Designing a nanobody against the toxin RelE

A tryptophan sits in a loop of the addiction module toxin RelE, just after an aspartate and a glutamate. This loop, neighbouring strands and an acidic patch near the N-terminus form the site addressed here by a nanobody. Every structure is a prediction, and each effect on binding is inferred from how the modelled interface scores, not from experiment.

Target sequence: MRVEYDPDFLKQLKKLDVRIRNRFKKVIIIFSKDPNNSVLNNHKLKDEWVGYRSIDVTNDYRAIYEEVKVGNETFAYFSAFGTHEELYSSIN

Starting nanobody: QVQLQESGGGTVQPGGSLKLSCSAAPEIAFRFRHMGWFRQAPGQEREFVAGIRWFSGYTYYADSVKGRFTISRDNAMNAVYLQMNSVKAEDTAVYYCAASTDPRYRRSEEDYDYWGQGTQVTVSS

Backbone model:
Amino acid sequence: MRVEYDPDFLKQLKKLDVRIRNRFKKVIIIFSKDPNNSVLNNHKLKDEWVGYRSIDVTNDYRAIYEEVKVGNETFAYFSAFGTHEELYSSIN
Amino acid sequence: QVQLQESGGGTVQPGGSLKLSCSAAPEIAFRFRHMGWFRQAPGQEREFVAGIRWFSGYTYYADSVKGRFTISRDNAMNAVYLQMNSVKAEDTAVYYCAASTDPRYRRSEEDYDYWGQGTQVTVSS
């Protein structure tokens, strides 16, 4: 799976501890080879995140992406990075 | 200076078709996550019509227009379109193009930060 990053995703990632950034680098290699690998816990999101998918980076950190279709190709566009609480705490 | 500009409004017979266009200034379009269309009939509140996620192309519609209207986008041209088919008298309104920088699902006018000035669509028997 080819991967692209939203600039805001990269900004969020740069603000984090190097340990979390290094973990993401490892996770994205797994994702690129097989986005369905069970260690990723890859699943569709609902409600305010409908149309997006989530993968686990750490016990608490998640990377949120959407699939973008261009012709016959599909790539993953990573849109948000944060803890479970940060991503889902804005319930309104 | 207008940041979103609608075009393509006019008069159409019931059952007919019309295509609306909206173009965005290049300097703001790179921030967009959603674009959409709202409409306002005389004496009514502005209501959501259709939206599209800017990068993925995921589309969503108000129930009143599902199956009749189609939203699309052209990222290279910084544009969004609304193809209106099988139009009804109830579709008479000023149509507004709108955009949001939030990646989450957006259907409320409060969730949109950028607005056009509107284009009139009149369905005349």

Residues are numbered sequentially along each chain, not by an antibody scheme. At the start, the nanobody's Arg33 in CDR1 forms salt bridges with the target's Asp6 and Asp8. CDR2 meets the target's Val50, Gly51, Tyr52, Glu66 and Tyr77, while CDR3 lies along the loop around Trp49. Each round mutates the parent sequence, meaning the best design so far, and is compared with it. Mutated positions always belong to the nanobody.

Round 1 changes phenylalanine 55 to aspartate and tyrosine 105 to phenylalanine. Phe55, in CDR2, rests on the target's Tyr77. Tyr105, in CDR3, lies against the target's Glu48 and Val50 and makes a backbone-to-backbone hydrogen bond with Glu48. Predicted binding is weaker, and the variant cannot be placed reliably. Putting a carboxylate against an aromatic ring on an acidic surface is a plausible cause, but the mutations are not tested separately.

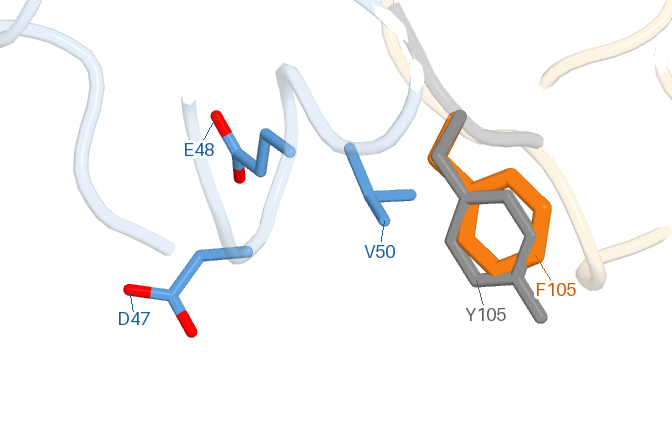
Tyrosine 105 to phenylalanine, laid onto the parent's pose, with the old side chain gray, the new one orange and the target's Asp47, Glu48 and Val50 blue. These views use one predicted model apiece and draw its polar contacts as dashes; a bond that most other predictions lack is treated as absent in the text.

Round 2 takes serine 56 to asparagine. This CDR2 serine nestles against the target's Glu66 and hydrogen bonds to it. The variant scores below the parent sequence, and its placement is uncertain. Asparagine can also donate hydrogen bonds, but its bulkier amide may not fit where the hydroxyl does.

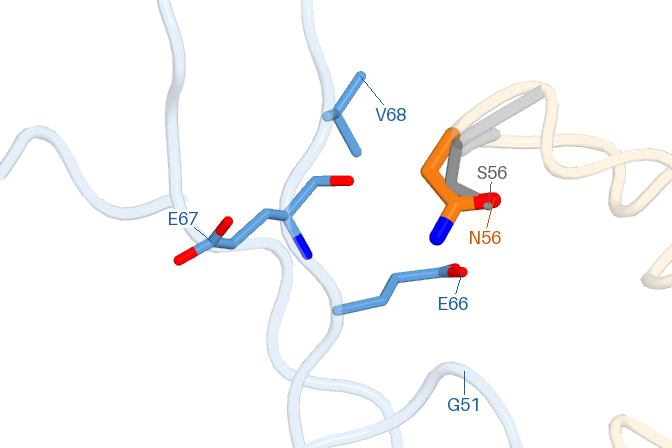
Serine 56 to asparagine, laid onto the parent's pose, near the target's Gly51, Glu66, Glu67 and Val68.

Round 3 changes serine 56 to arginine, again replacing the hydroxyl that bonds to the target's Glu66. Predicted binding is about the same, so the parent sequence stays. One might expect a salt bridge to Glu66, but the nanobody takes a different pose, with Arg56 only grazing the target's Gln12, Ala80, Leu87 and Ser90. A similar score therefore does not show that arginine fits the original site.

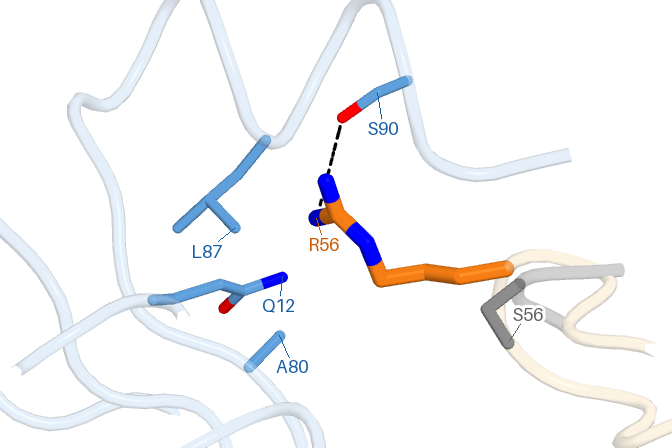
Serine 56 to arginine, with the parent laid onto the variant's pose, near the target's Gln12, Ala80, Leu87 and Ser90.

Round 4 pairs serine 100 to threonine with tyrosine 105 to phenylalanine, both in CDR3. Ser100 has no lasting contact with the target, while Tyr105 lies on the target's Glu48 and Val50. The result is a predicted gain, and both mutations enter the parent sequence. Thr100 also stays clear of the target. Phe105 keeps the backbone bond and packing with Glu48 but leaves Val50, which the nanobody's Tyr58 now touches. The tyrosine hydroxyl seems dispensable, and threonine might steady the loop, but neither mutation can be credited alone. The result also casts more suspicion on Asp55 in round 1.

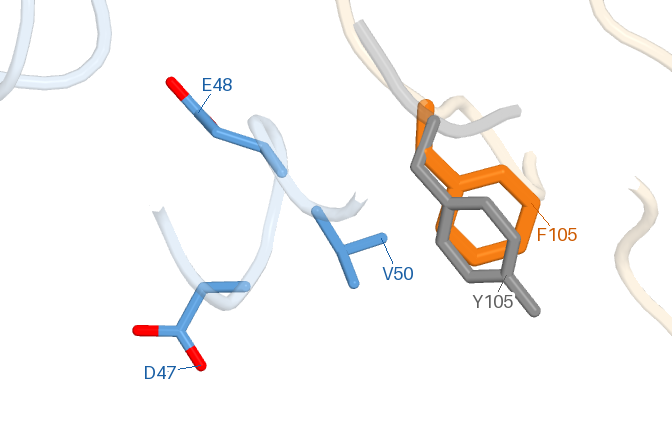
Tyrosine 105 to phenylalanine beside the target's Asp47, Glu48 and Val50.

Round 5 changes phenylalanine 105 to valine and arginine 106 to tyrosine. Phe105 packs and backbone-bonds with the target's Glu48, which Arg106 only brushes. The predicted effect is negative, and no dependable pose emerges. Valine covers less surface than a ring, and tyrosine removes a positive charge beside an acidic loop. Either could be responsible.

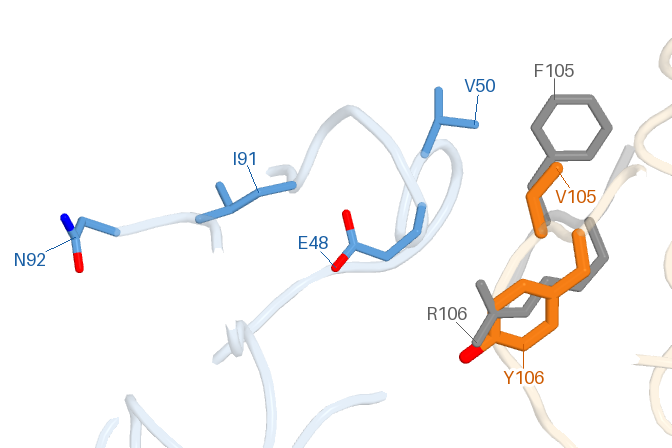
Phenylalanine 105 to valine and arginine 106 to tyrosine, with the target's Glu48, Val50, Ile91 and Asn92.

Round 6 combines arginine 53 to proline with tyrosine 60 to phenylalanine in CDR2. Arg53 hydrogen bonds to the backbone of the target's Val50 and Gly51, lies against Gly51 and Tyr52, and forms a salt bridge with Glu66. Tyr60 leans on the target's Val50. Predicted binding is far weaker, and the model settles on no clear arrangement. Proline cannot supply arginine's polar contacts and constrains the backbone, making it the likelier cause, though the lost tyrosine hydroxyl may contribute.

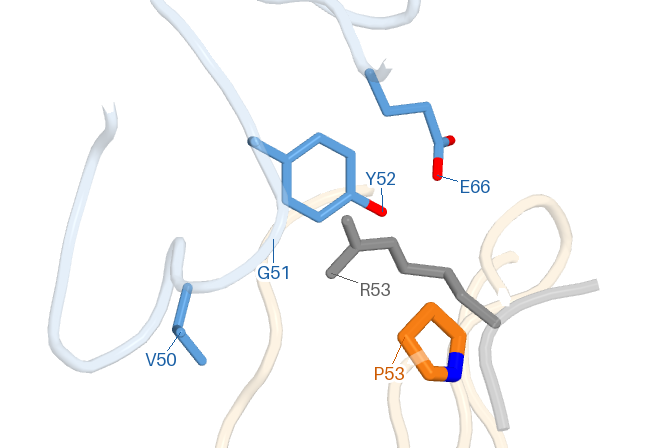
Arginine 53 to proline beside the target's Val50, Gly51, Tyr52 and Glu66.

Round 7 tries serine 56 to glutamine, at the hydrogen bond to the target's Glu66. This variant scores below the parent sequence and has no trustworthy pose. A longer amide does not recover what asparagine lost, which suggests there is little room here.

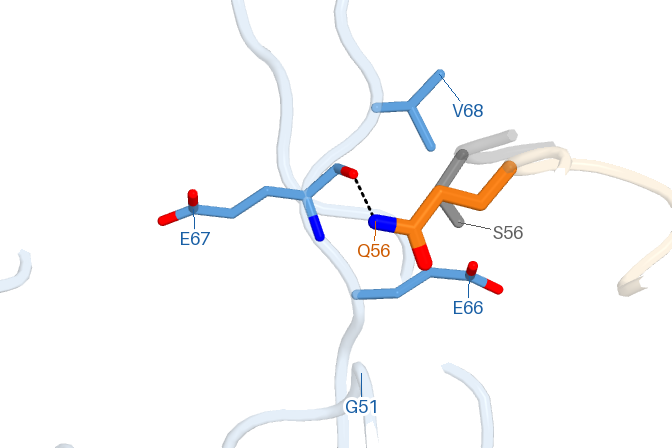
Serine 56 to glutamine near the target's Gly51, Glu66, Glu67 and Val68.

Round 8 changes phenylalanine 55 to valine, replacing the ring that rests on the target's Tyr77. The predicted gain is large, and Val55 joins the parent sequence. Valine still packs on Tyr77. Elsewhere, the nanobody's Arg33 gains a hydrogen bond to the backbone of the target's Ser79, and its Tyr58 leaves Val50. A compact hydrophobic group may let the nanobody seat better against the strands while keeping the nonpolar contact that aspartate would not provide.

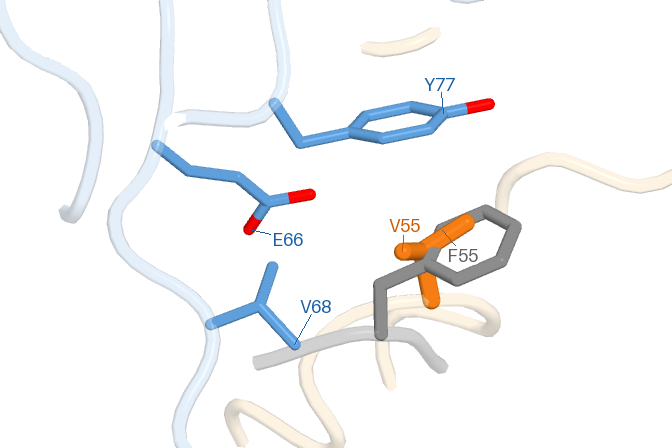
Phenylalanine 55 to valine, with the target's Glu66, Val68 and Tyr77.

Round 9 takes valine 55 to isoleucine and phenylalanine 105 to leucine. The old residues pack on the target's Tyr77 and Glu48, respectively. Predicted binding is weaker. Both replacements keep those partners, and the backbone bond to Glu48 survives, so the contacts do not explain the loss. Isoleucine may be a little too large, or leucine a poorer shape than a flat ring.

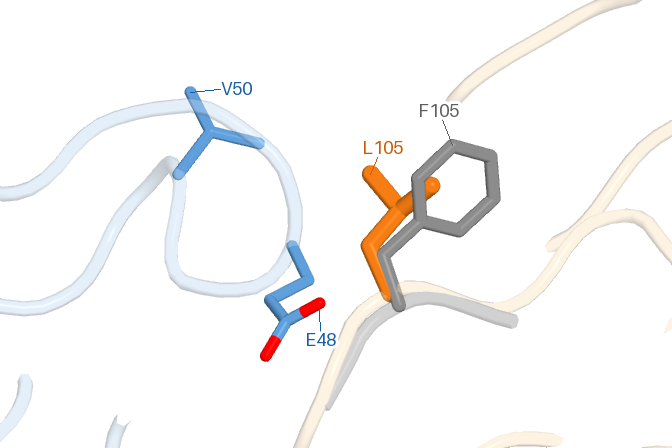
Phenylalanine 105 to leucine beside the target's Glu48 and Val50.

Round 10 changes arginine 53 to asparagine and valine 55 to phenylalanine. Arg53 links the target's Glu66 to the backbone of Val50 and Gly51, and Val55 touches Tyr77. The variant scores far below the parent sequence. Asn53 hydrogen bonds to Tyr52 and Glu66 but loses the backbone bonds and the salt bridge, while Phe55 rests on Tyr77. The nanobody's Arg33 picks up the target's Tyr52 and Glu66 and trades the backbone of Ser79 for its side chain. These new bonds do not compensate. Because restoring Phe55 undoes a large predicted gain, the loss cannot be assigned to asparagine alone.

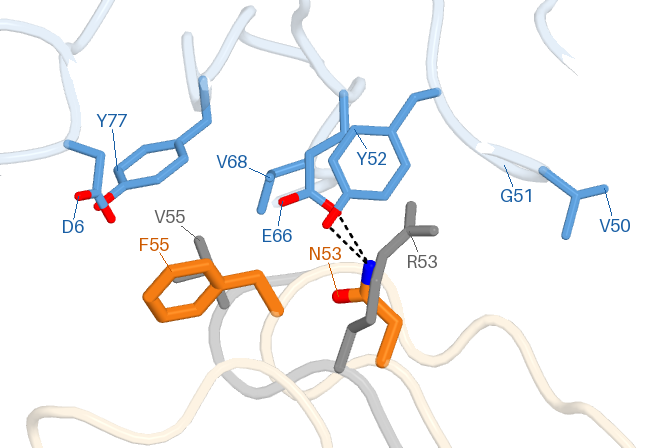
Arginine 53 to asparagine and valine 55 to phenylalanine, with target residues including Val50, Gly51, Tyr52, Glu66 and Tyr77.

Round 11 changes only arginine 53 to lysine, at the same link between the target's loop and Glu66. The outcome is a predicted loss. Lysine keeps the salt bridge, the backbone hydrogen bonds and the contact with Tyr52, but no longer packs on Gly51. The nanobody's Arg33 again shifts from the backbone of the target's Ser79 to its side chain. Charge alone appears insufficient, perhaps because arginine's flat guanidinium group fits the loop better than lysine's small amine.

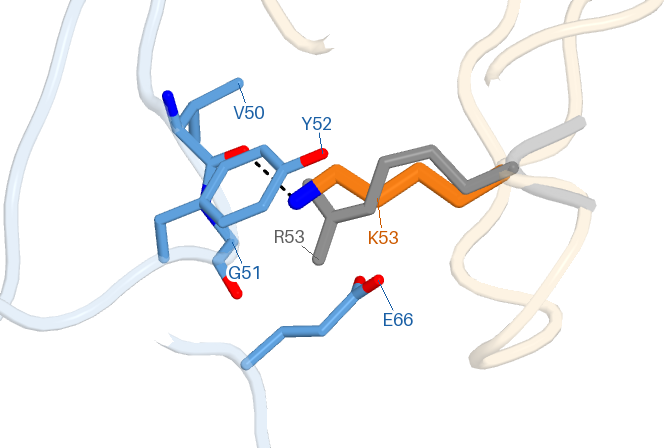
Arginine 53 to lysine beside the target's Val50, Gly51, Tyr52 and Glu66.

Round 12 takes arginine 53 to methionine, replacing the side chain that both packs and bonds between the target's loop and Glu66. Predicted binding is weaker. Methionine packs on Gly51, Tyr52 and Glu66 but makes none of arginine's polar bonds. The nanobody's Val55 and Ser56 add contacts with Glu66 and its Tyr58 returns to Val50, while Arg33 loses the backbone bond to the target's Ser79. Lysine preserves the bonding and methionine the packing, yet each falls short, so this position probably needs both.

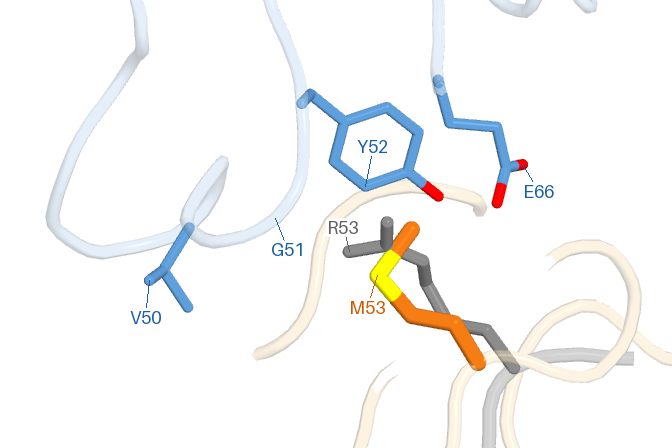
Arginine 53 to methionine beside the target's Val50, Gly51, Tyr52 and Glu66.

Round 13 changes proline 103 to threonine in CDR3. The proline sits against the target's Trp49, and its backbone hydrogen bonds to Tyr52. The predicted effect is strongly negative, leaving the pose unresolved. Proline rings stack well on tryptophan and stiffen loops, and threonine likely gives up both benefits.

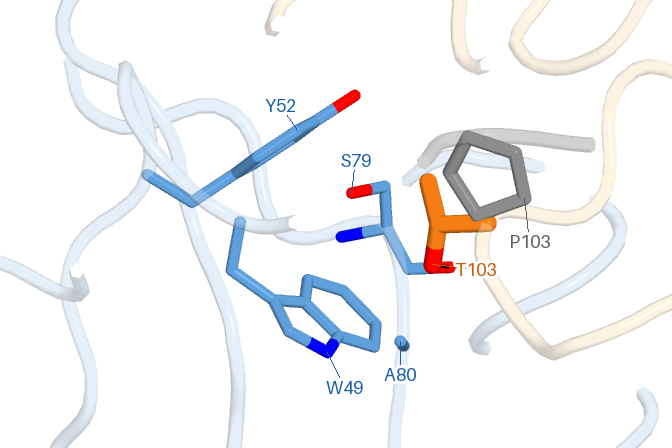
Proline 103 to threonine, with the target's Trp49, Tyr52, Ser79 and Ala80.

Round 14 returns to serine 56 to asparagine, now with Val55, Thr100 and Phe105 in place. The serine still bonds to the target's Glu66. Predicted binding is far weaker. The nanobody moves to another pose, where Asn56 makes only glancing contact with the target's Gln12, Ser79 and Ala80. Every larger residue tried here has displaced the pose or left it uncertain, consistent with a tight space beside Glu66.

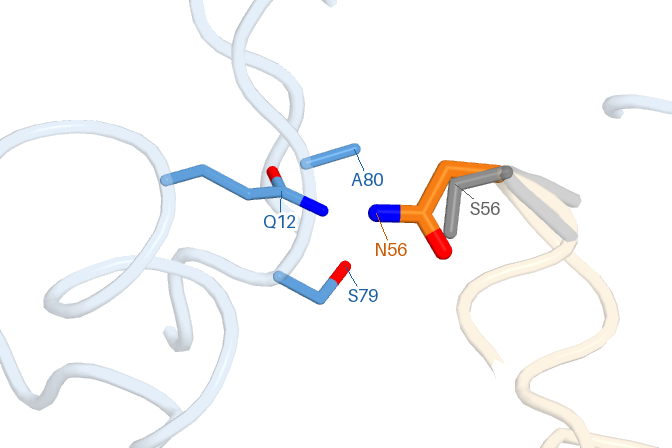
Serine 56 to asparagine, with the parent laid onto the variant's pose, near the target's Gln12, Ser79 and Ala80.

Round 15 combines arginine 53 to lysine with arginine 104 to valine. Arg53 bridges the target's loop and Glu66. Arg104, in CDR3, lies along the target's Glu48 and Trp49, forms a salt bridge with Glu48 and hydrogen bonds to Ser90. There is a large predicted loss, with no convincing placement. Lys53 alone cost less and kept its pose, so the further damage probably comes from Val104, which has neither arginine's charge nor its reach.

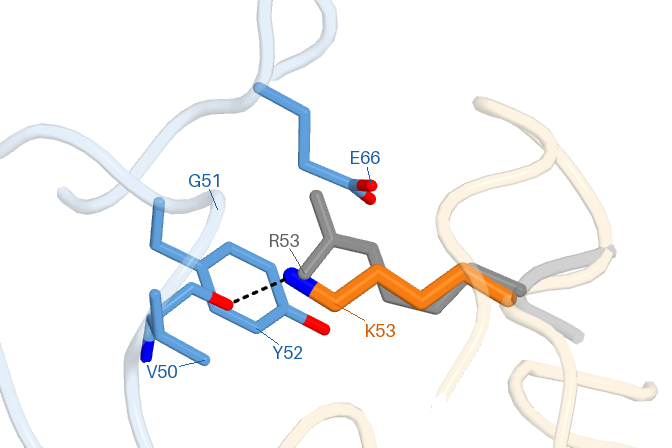
Arginine 53 to lysine, with the target's Val50, Gly51, Tyr52 and Glu66.

Round 16 changes histidine 34 to serine in CDR1, where the histidine only skims the target's Tyr52. The variant scores above the parent sequence and replaces it. Ser34 makes no steady contact with the target, so direct contacts do not explain the gain. Removing the ring may give neighbouring side chains room to settle.

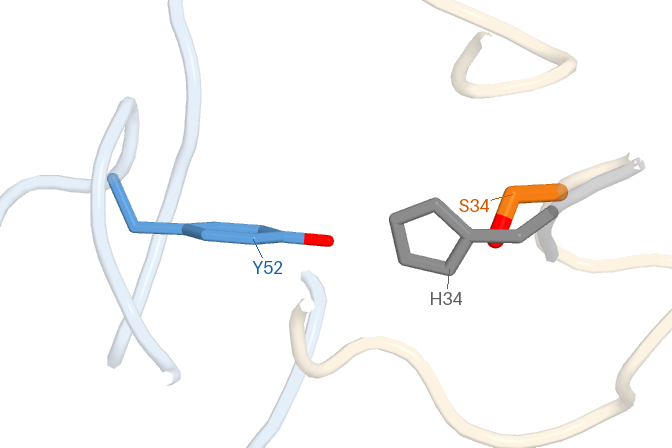
Histidine 34 to serine near the target's Tyr52.

This variant is the best design overall. It carries Ser34, Val55, Thr100 and Phe105, its modelled interface is confident, and its predicted binding is far stronger than that of the starting nanobody.

Final nanobody: QVQLQESGGGTVQPGGSLKLSCSAAPEIAFRFRSMGWFRQAPGQEREFVAGIRWVSGYTYYADSVKGRFTISRDNAMNAVYLQMNSVKAEDTAVYYCAATTDPRFRRSEEDYDYWGQGTQVTVSS

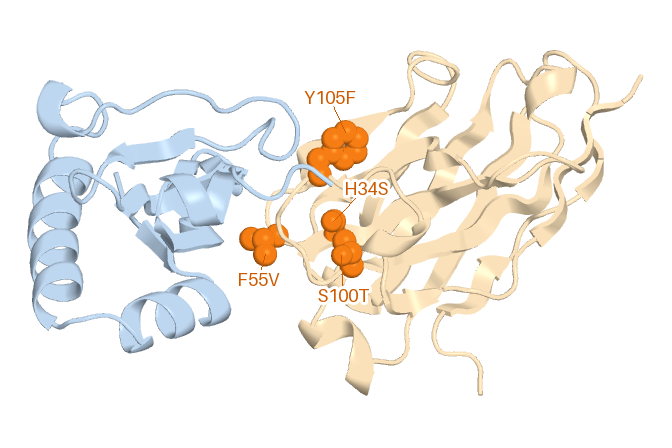
The final complex, with the target pale blue, the nanobody pale orange and the side chains that differ from the start as orange spheres.

Against this target, the predictions favor arginines facing the acidic residues. The nanobody's Arg33 pairs with the target's Asp6 and Asp8 and bonds to the backbone of Ser79, while Arg104 and Arg106 pair with Glu48. Arg53 has the clearest support, since it combines a salt bridge to the target's Glu66 with backbone bonds and packing along the loop from Val50 to Tyr52, and neither lysine nor methionine matches it.

Around these charges, the predictions favor close fit. The nanobody does best with a compact valine at 55 against the target's Val68 and Tyr77, a serine at 56 bonded to Glu66, and a proline at 103 on Trp49. Its Tyr58 and Tyr60 cover the target's Gly51 and Val50, and a small serine at 34 is preferred to histidine. An aromatic ring at 105 over the target's Glu48 and Val50 also appears useful, though that evidence comes from paired mutations. The predictions argue against enlarging position 56, placing a bulky ring or probably an acid at 55, replacing Pro103, and giving up the arginines at 53 or 104.